# An antibody Fv against a RelE/ParE family toxin

The target was a RelE/ParE family toxin from a type II toxin-antitoxin system of Bacillales.

Target sequence: MVKIKWSLPAVKDLEEKCTYIAQDSNEYARMFAQRIIETIESVAVFPLSGRVAPEMKNETIGEKIYSNYRIIYQINNENIEIVRIIHNARELSKLDQ

Starting Fv: VH: EVQLQESGAELMKPGASVKISCKATGYISVVYQMEWIKQRPGHSLEWIGEIIIYFGFTYYNEKVKGKVTFTADASSNTAYMQLSSLTSEDSAVYYCARLLPSSNYWGQGTTLTVSS VL: DIELTQSPATLSVTPGDSVSLSCRASQSVNNYLHWYQQKSHESPRLLIKYASTLNSGIPSRFSGSGSGTDFTLSINSVETEDFGVYFCQQNFGFVPTFGGGTKLDIK

Co-folded model of the target and the binder:
């Protein structure tokens, strides 16, 4: 299992989404956080288990999907770095530039 | 190689409050859940709740509502559980833990004894 | 909450015997069922994750099977270090829950 590094944007993504969900259901916010983190840890066990993000031109940038969310990560020699956690339908285009 | 170190055993009187600490050392992801589990002799393990230390986001089992408060100090990777209005039913071993299967770690347990 | 019922409550065996421990969930937990060992005065130790995956550092004589509601932990050729209490735990529902445990005693 490689080490997991979190970018500041990814930390903020998770916090904002948990806070939004918790306005309606603390139970769903807890489950969401747990499943996202569990999915990220599964990537750290098998870093190549995700797919190359289709918008990105770099084989070392992968994605893993949970529900309607994309977990975008960078594969490095000694770690994976969580880059963003974004809603499935949009957002990655803003990472191109 | 994460280690969870809890505070030592506590002997308390009914009606008092106690604060149990859990310090995480070793490699720790910036975002992680710290969970708390109660084990009374002759009873099943009972999940009390959790805190996401970096955010301070808390969840409590409904069965402990009003009994338990979680806090954390993110700079020292330390979580705290405060139990209030202690009764003999609060006598148990309390574990801090991370229950995620890929990063499963348990503290050594804190024995709380509440007696008159 | 999802209730986990373990059986038997106690199982007395001689080293070298093979045993199976049962865990039944009150509703489906898919494969989100994990097995722990707890020795006297120690913290629980994760043995099997996701019903059937052996945790790192756990001897291969341990195995798990099942999905949904019915799960089994098997120990092939019990060793003296294996005596203790075994718990199942689910994290499929909103609240993680544990079974009541099966105590494995030396005969």

All structures and outcomes here were computed, and none was measured at the bench. Numbering is sequential along each chain; binder residues carry VH or VL, and unprefixed residues are the target's.

The starting design lay across a mostly helical face. CDR-H1 reached the strand at K3, I4 and W6, while CDR-H2 covered V11 to C18 and N26 to R30, with VH E50 forming a salt bridge to R30. CDR-H3 met Q34, E38 and E41, and the light chain touched E27, Y28, R30, M31, R35 and E38. Each trial was made on the best design so far, called the working design.

## CDR-H2 and the surface around Q34

The first trial combined VH F55I, VL Y32F and VL G93S, and the predicted effect on binding was unfavorable. VH I55 kept the phenylalanine's packing on L14 and E15 but lost V11. VL F32, lacking the hydroxyl, no longer rested steadily on R35, and VL S93 only grazed M31, as the glycine had. New packing of VH F57 on R30 and VH Y59 on E27 did not compensate, and no single edit could be blamed.

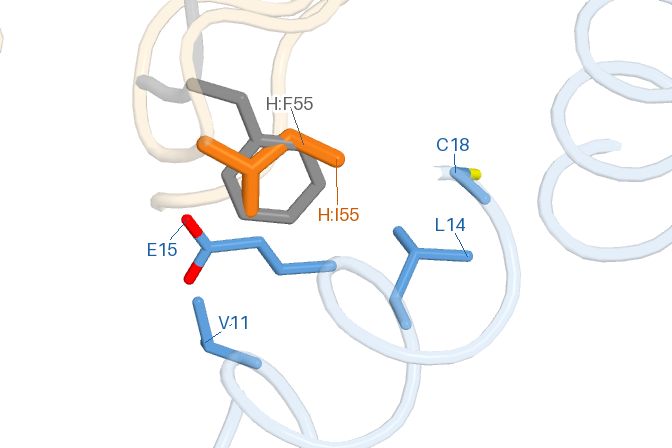
VH F55I beside V11, L14, E15 and C18, with the old side chain gray, the new one orange and target residues blue. Only one of the repeated predictions is pictured each time, with dashes for its possible hydrogen bonds; the discussion ignores those that don't recur across predictions.

With VH L100R, the modelled hold on the target became much looser. The leucine had packed on Q34 and E38; the arginine packed on Q34 and I37 and hydrogen-bonded to the Q34 backbone. It formed no salt bridge with E38 or E41, so it may have brought a charge into the interface without a partner.

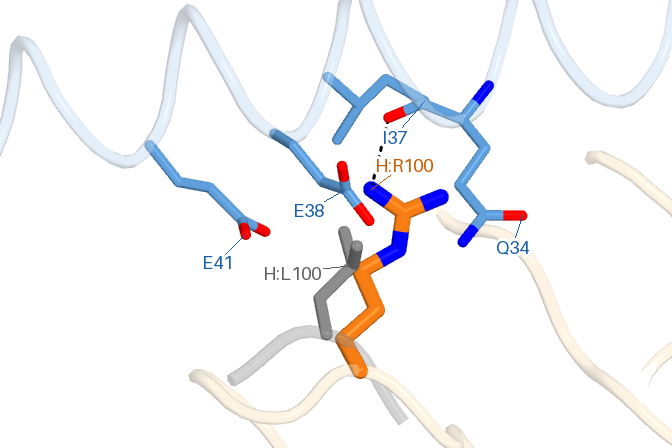
VH L100R with Q34, I37, E38 and E41.

VH Q33Y brought a steep decline in predicted affinity. The tyrosine kept the glutamine's packing on Q34 and I37 and added a hydrogen bond to Q34, while VH Y59 gained E27. These contacts did not explain the decline, though the ring may have been too bulky for this central position.

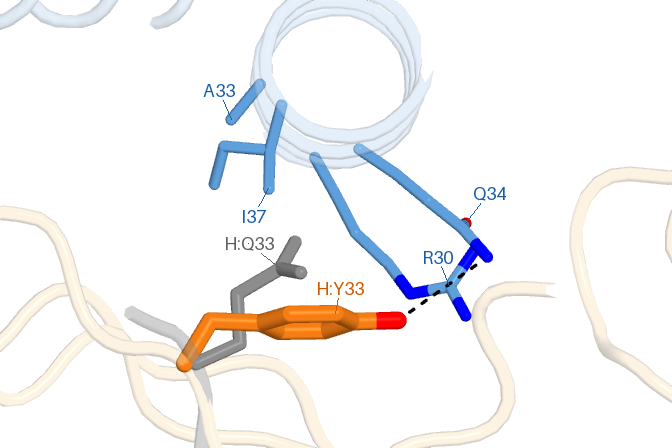
VH Q33Y with R30, A33, Q34 and I37.

With VH Y59Q included, the binder was expected to fall far short of the working design. The glutamine still touched N26 and R30, but lost the tyrosine's packing on A29 and its hydrogen bond to the R30 backbone. VH Q33 also slipped off I37. A rigid ring probably offered both broad packing and a well-placed hydroxyl, which a flexible amide could not replace.

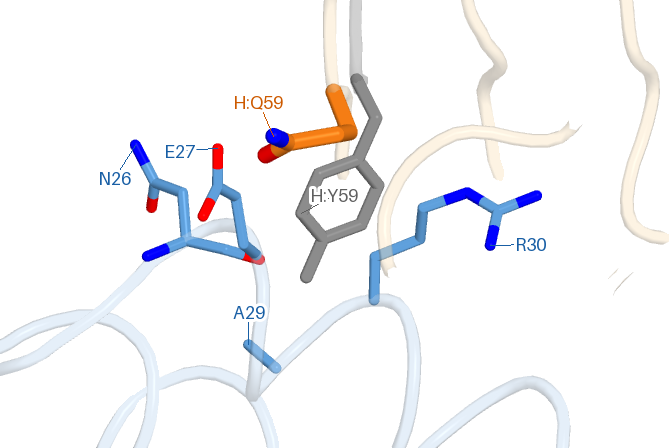
VH Y59Q with N26, E27, A29 and R30.

Carrying VH L100E, the binder formed a far weaker predicted interaction. It could not be placed reliably, so there were no new contacts to read. A carboxylate where the leucine had met Q34 and E38 would plausibly be repelled by E38 and E41. With both charges faring badly, the site appeared to prefer a nonpolar side chain.

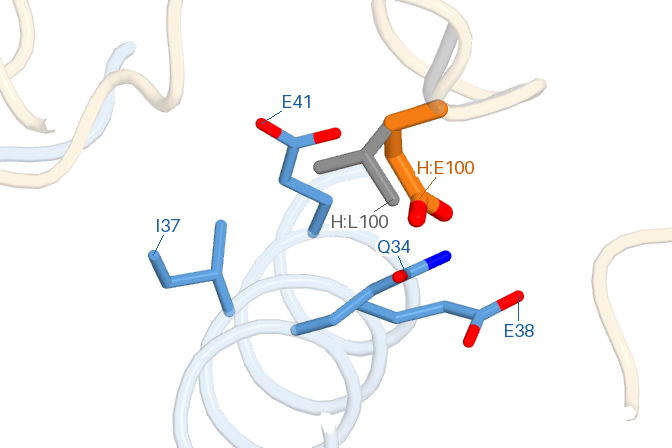
VH L100E laid onto the working design's pose, with Q34, I37, E38 and E41.

## The patch from W6 to C18

After VH F57V, computed binding moved sharply downward, and the pose became uncertain. The phenylalanine had packed on C18. Valine is also hydrophobic, but it is short and branches next to the backbone, so it probably lacked the reach.

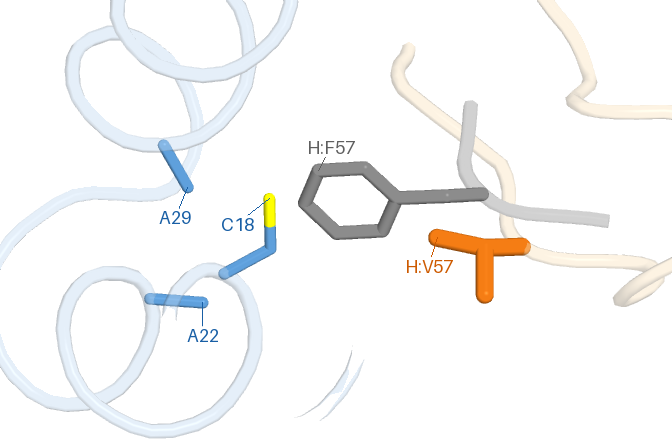
VH F57V with C18, A22 and A29.

The pair VH V31P and VH L100I was unfavorable for predicted binding. The proline kept the valine's contacts with W6 and L14 but lost I37, while the isoleucine kept E38 and exchanged Q34 for I37. Hydrogen bonds from VH S29 to W6 and VL Y50 to E38 also disappeared. Both edits preserved nonpolar character, suggesting that shape mattered too, although their effects could not be separated.

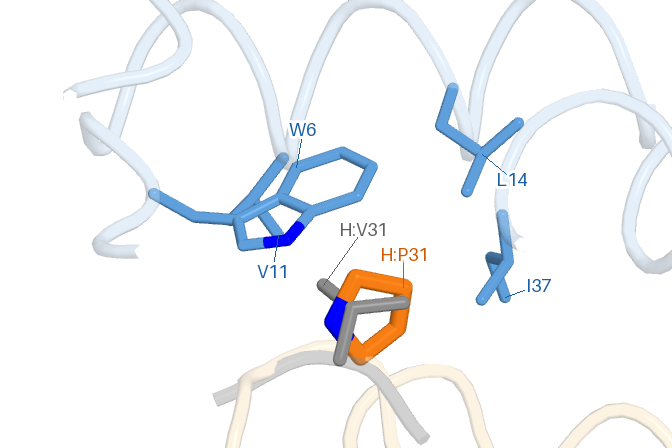
VH V31P with W6, V11, L14 and I37.

The next trial made VH V30I, VH F55L and VH S102R, and the modelled grip loosened greatly. The original residues had, respectively, packed on W6, covered V11, L14 and E15, and hydrogen-bonded to E41. No dependable pose emerged to show what replaced those contacts or which edit was responsible.

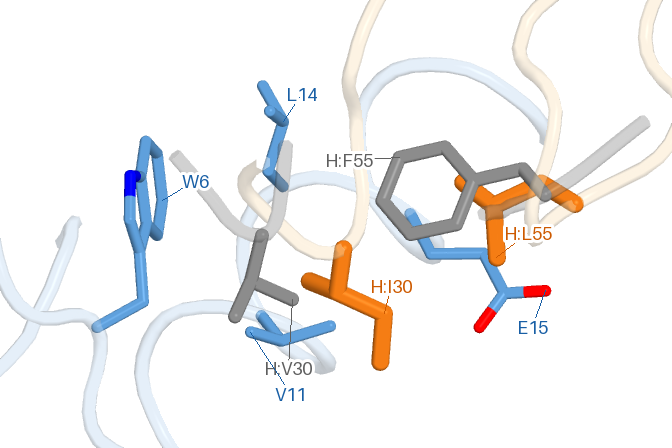
VH F55L and VH V30I laid onto the working design's pose, with W6, V11, L14 and E15.

For VH S29E, predicted affinity stayed about level with the working design. The glutamate traded the serine's hydrogen bond to W6 for packing on I4 and sat near the like charge of E41. VH Y27 gained packing on I4 and VH L100 on E41, while VH S102 lost its hydrogen bond to E41. Gains and losses seemed to cancel, and the edit was not kept.

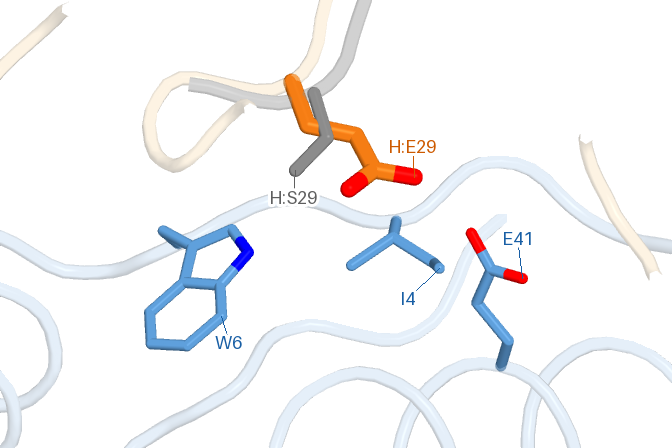
VH S29E with I4, W6 and E41.

With VH Y27W and VH F55E together, the binder was expected to underperform the working design by a wide margin, and its placement was unreliable. The tyrosine had packed on K3 and hydrogen-bonded to the I4 backbone. A glutamate replacing the phenylalanine would face nonpolar V11 and L14 and acidic E15, a plausible mismatch, but the tryptophan could also have contributed.

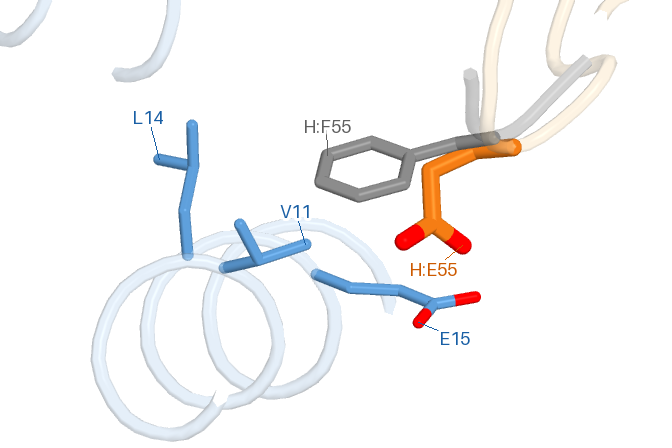
VH F55E laid onto the working design's pose, with V11, L14 and E15.

## The E41 edge and the neighboring loops

Carrying VH S102L, the binder made a stronger predicted interaction. The serine's hydrogen bond to E41 gave way to leucine packing on E41, S42 and V45. Covering this helical surface was probably worth more than an edge hydrogen bond, for which water competes, and VH R98 and VH S103 were already there as polar partners for E41. The edit entered the working design.

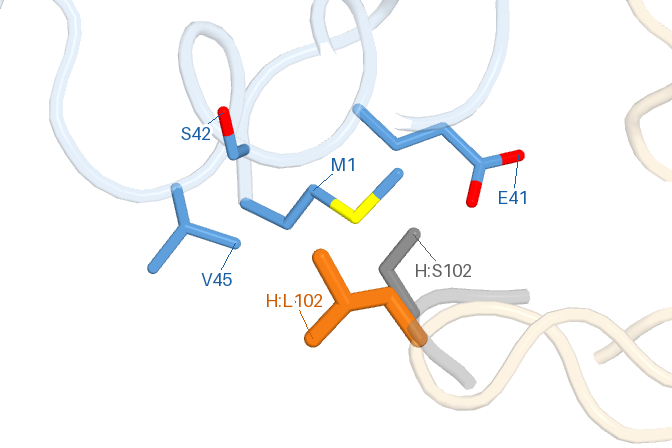
VH S102L with M1, E41, S42 and V45.

After VH F57I and VL Y32F, modelled binding dropped steeply, leaving no trustworthy pose. In the working design, VH F57 packed on E15 and C18, and VL Y32 on R35. The result echoed the valine at VH 57, again suggesting that a short, branched side chain could not replace the ring, though the light-chain edit was not isolated.

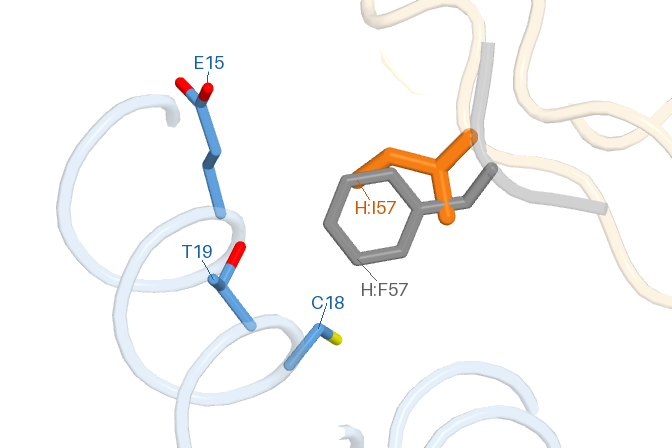
VH F57I with E15, C18 and T19.

VH Q33L with VH F55L had a favorable predicted effect. VH L33 packed on Q34, where the glutamine had by then touched only I37, and VH L55 kept L14 and E15 while releasing V11. VH E35 and VH E50 gained hydrogen bonds to Q34, and VL Y50 packed on E38, although VH L100 left Q34. The gain may have come from this rearrangement around Q34, but neither edit could be credited alone. Both were carried forward.

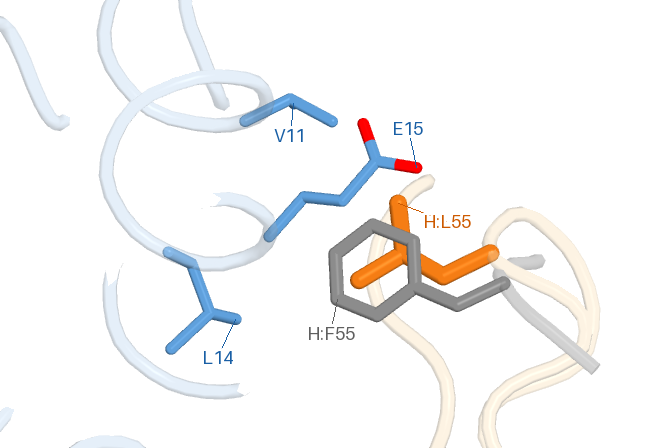
VH F55L with V11, L14 and E15.

## CDR-L3 and the flanks of the interface

The combination VH L55V, VH F57S and VL N91T left the computed hold much looser, with no convincing placement. The leucine had packed on L14 and E15, and the phenylalanine on C18. The asparagine had hydrogen-bonded to R30 and Q34, with a backbone hydrogen bond to R35. Shortening both CDR-H2 side chains probably uncovered their patch, but losing the amide may also have mattered.

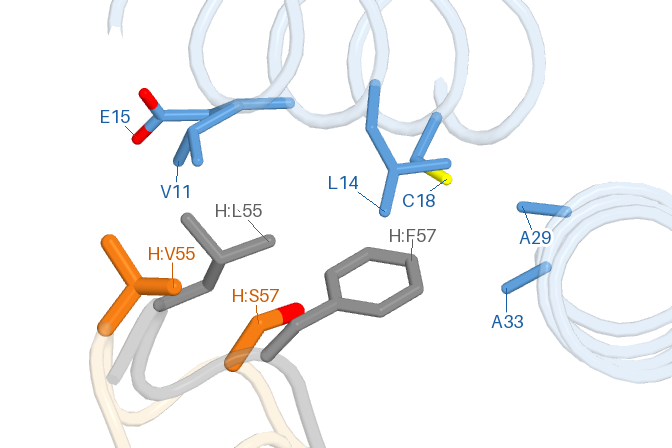
VH L55V and VH F57S laid onto the working design's pose, with V11, L14, E15, C18, A29 and A33.

VH L33N, VH L102P and VL F92Y together lowered predicted affinity. The asparagine only brushed Q34 and I37, whereas the leucine had packed on Q34, and the proline gave up the packing on E41, S42 and V45. VL Y92 stayed as marginal to M31 and R35 as the phenylalanine, while VL N91 lost its hydrogen bonds to R30 and Q34. Removing the leucines' packing was a likely, though unisolated, cause.

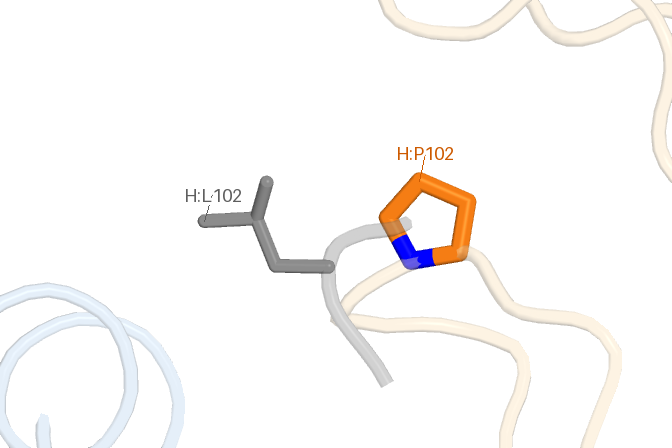
VH L102P, with the old binder laid onto the new pose and no target residue close enough to be drawn.

With VH S29P, VH L55W and VL Y32R included, the binder was expected to outbind the working design. The proline, like the serine by then, only skimmed I4 and W6. The tryptophan held L14 and E15 and extended to C18, which VH F57 relinquished. VL R32 kept the tyrosine's packing on R35 and added a salt bridge to E38, perhaps offsetting its closeness to R35's positive charge.

Elsewhere, VH V31 gained V11, VH L33 gained I37 and VH E35 formed a salt bridge with R30, while VL N91 lost its hydrogen bonds to R30 and Q34. The larger ring and the new charge pairs were plausible contributors, and all three edits were kept as a set.

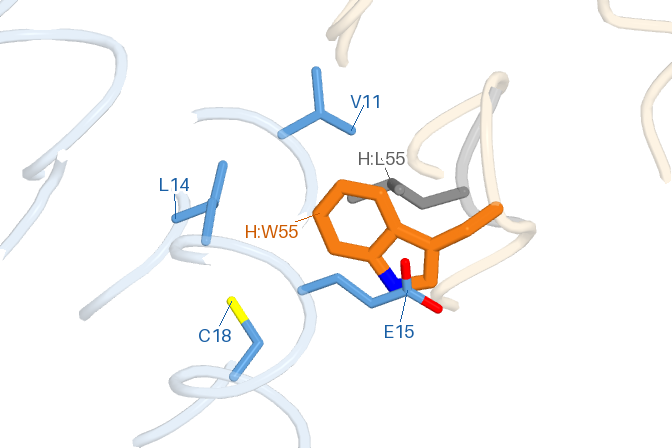
VH L55W with V11, L14, E15 and C18.

Carrying VH P29F, VH I52K and VL F94D, the binder had a far weaker predicted interaction and no reliable pose. The proline had made little contact with I4 and W6, and the isoleucine little with A33. VL F94, however, had packed on E27, Y28 and M31, with a backbone hydrogen bond to R30. An aspartate would remove that ring and put like charge near E27, although the other edits could have added to the damage.

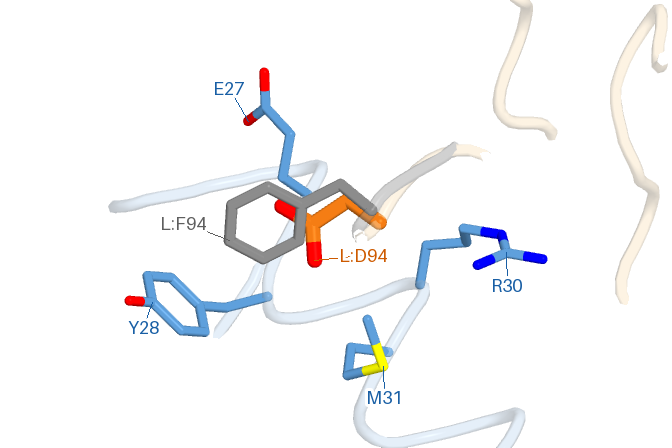
VL F94D laid onto the working design's pose, with E27, Y28, R30 and M31.

## What the target wants

The best design overall carried VH S29P, VH Q33L, VH F55W, VH S102L and VL Y32R. It had a confidently modelled interface and was predicted to bind far better than the start.

Final Fv: VH: EVQLQESGAELMKPGASVKISCKATGYIPVVYLMEWIKQRPGHSLEWIGEIIIYWGFTYYNEKVKGKVTFTADASSNTAYMQLSSLTSEDSAVYYCARLLPLSNYWGQGTTLTVSS VL: DIELTQSPATLSVTPGDSVSLSCRASQSVNNRLHWYQQKSHESPRLLIKYASTLNSGIPSRFSGSGSGTDFTLSINSVETEDFGVYFCQQNFGFVPTFGGGTKLDIK

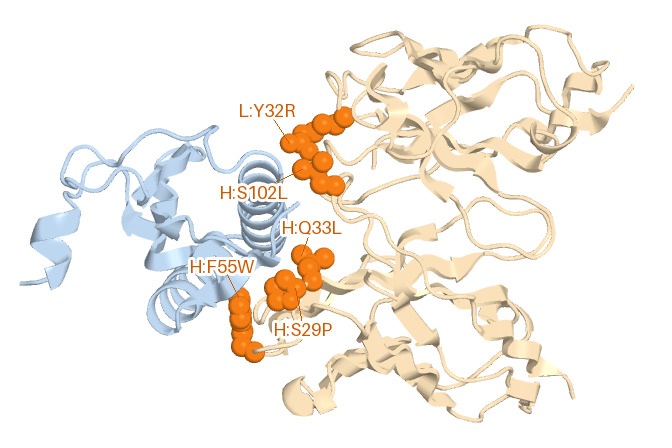
The final complex, with the target pale blue, the binder pale orange and the side chains that differ from the start as orange spheres.

The predictions favored nonpolar cover along the helices: VH V31 against W6, V11, L14 and I37, and leucines at VH 33 against Q34 and I37, VH 100 against E38, and VH 102 against E41, S42 and V45. They also favored aromatic rings, with VH W55 over L14, E15 and C18, and VH F57, VH Y59 and VL F94 around the stretch from N26 to M31. Of the adopted edits, only VH S102L was tested alone.

Charges in the best model had specific partners: VH E35 and VH E50 with R30, VH R98 with E41, and VL R32 with E38. VH Y27 held the strand at K3 and I4, while VH 29 seemed tolerant.

The clearest things to avoid, according to the predictions, were either charge at VH 100, tyrosine at VH 33, and loss of the ring at VH 57 or VH 59. Acidic residues at VH 55 and VL 94 also looked unsuitable, though they were tried only alongside other edits.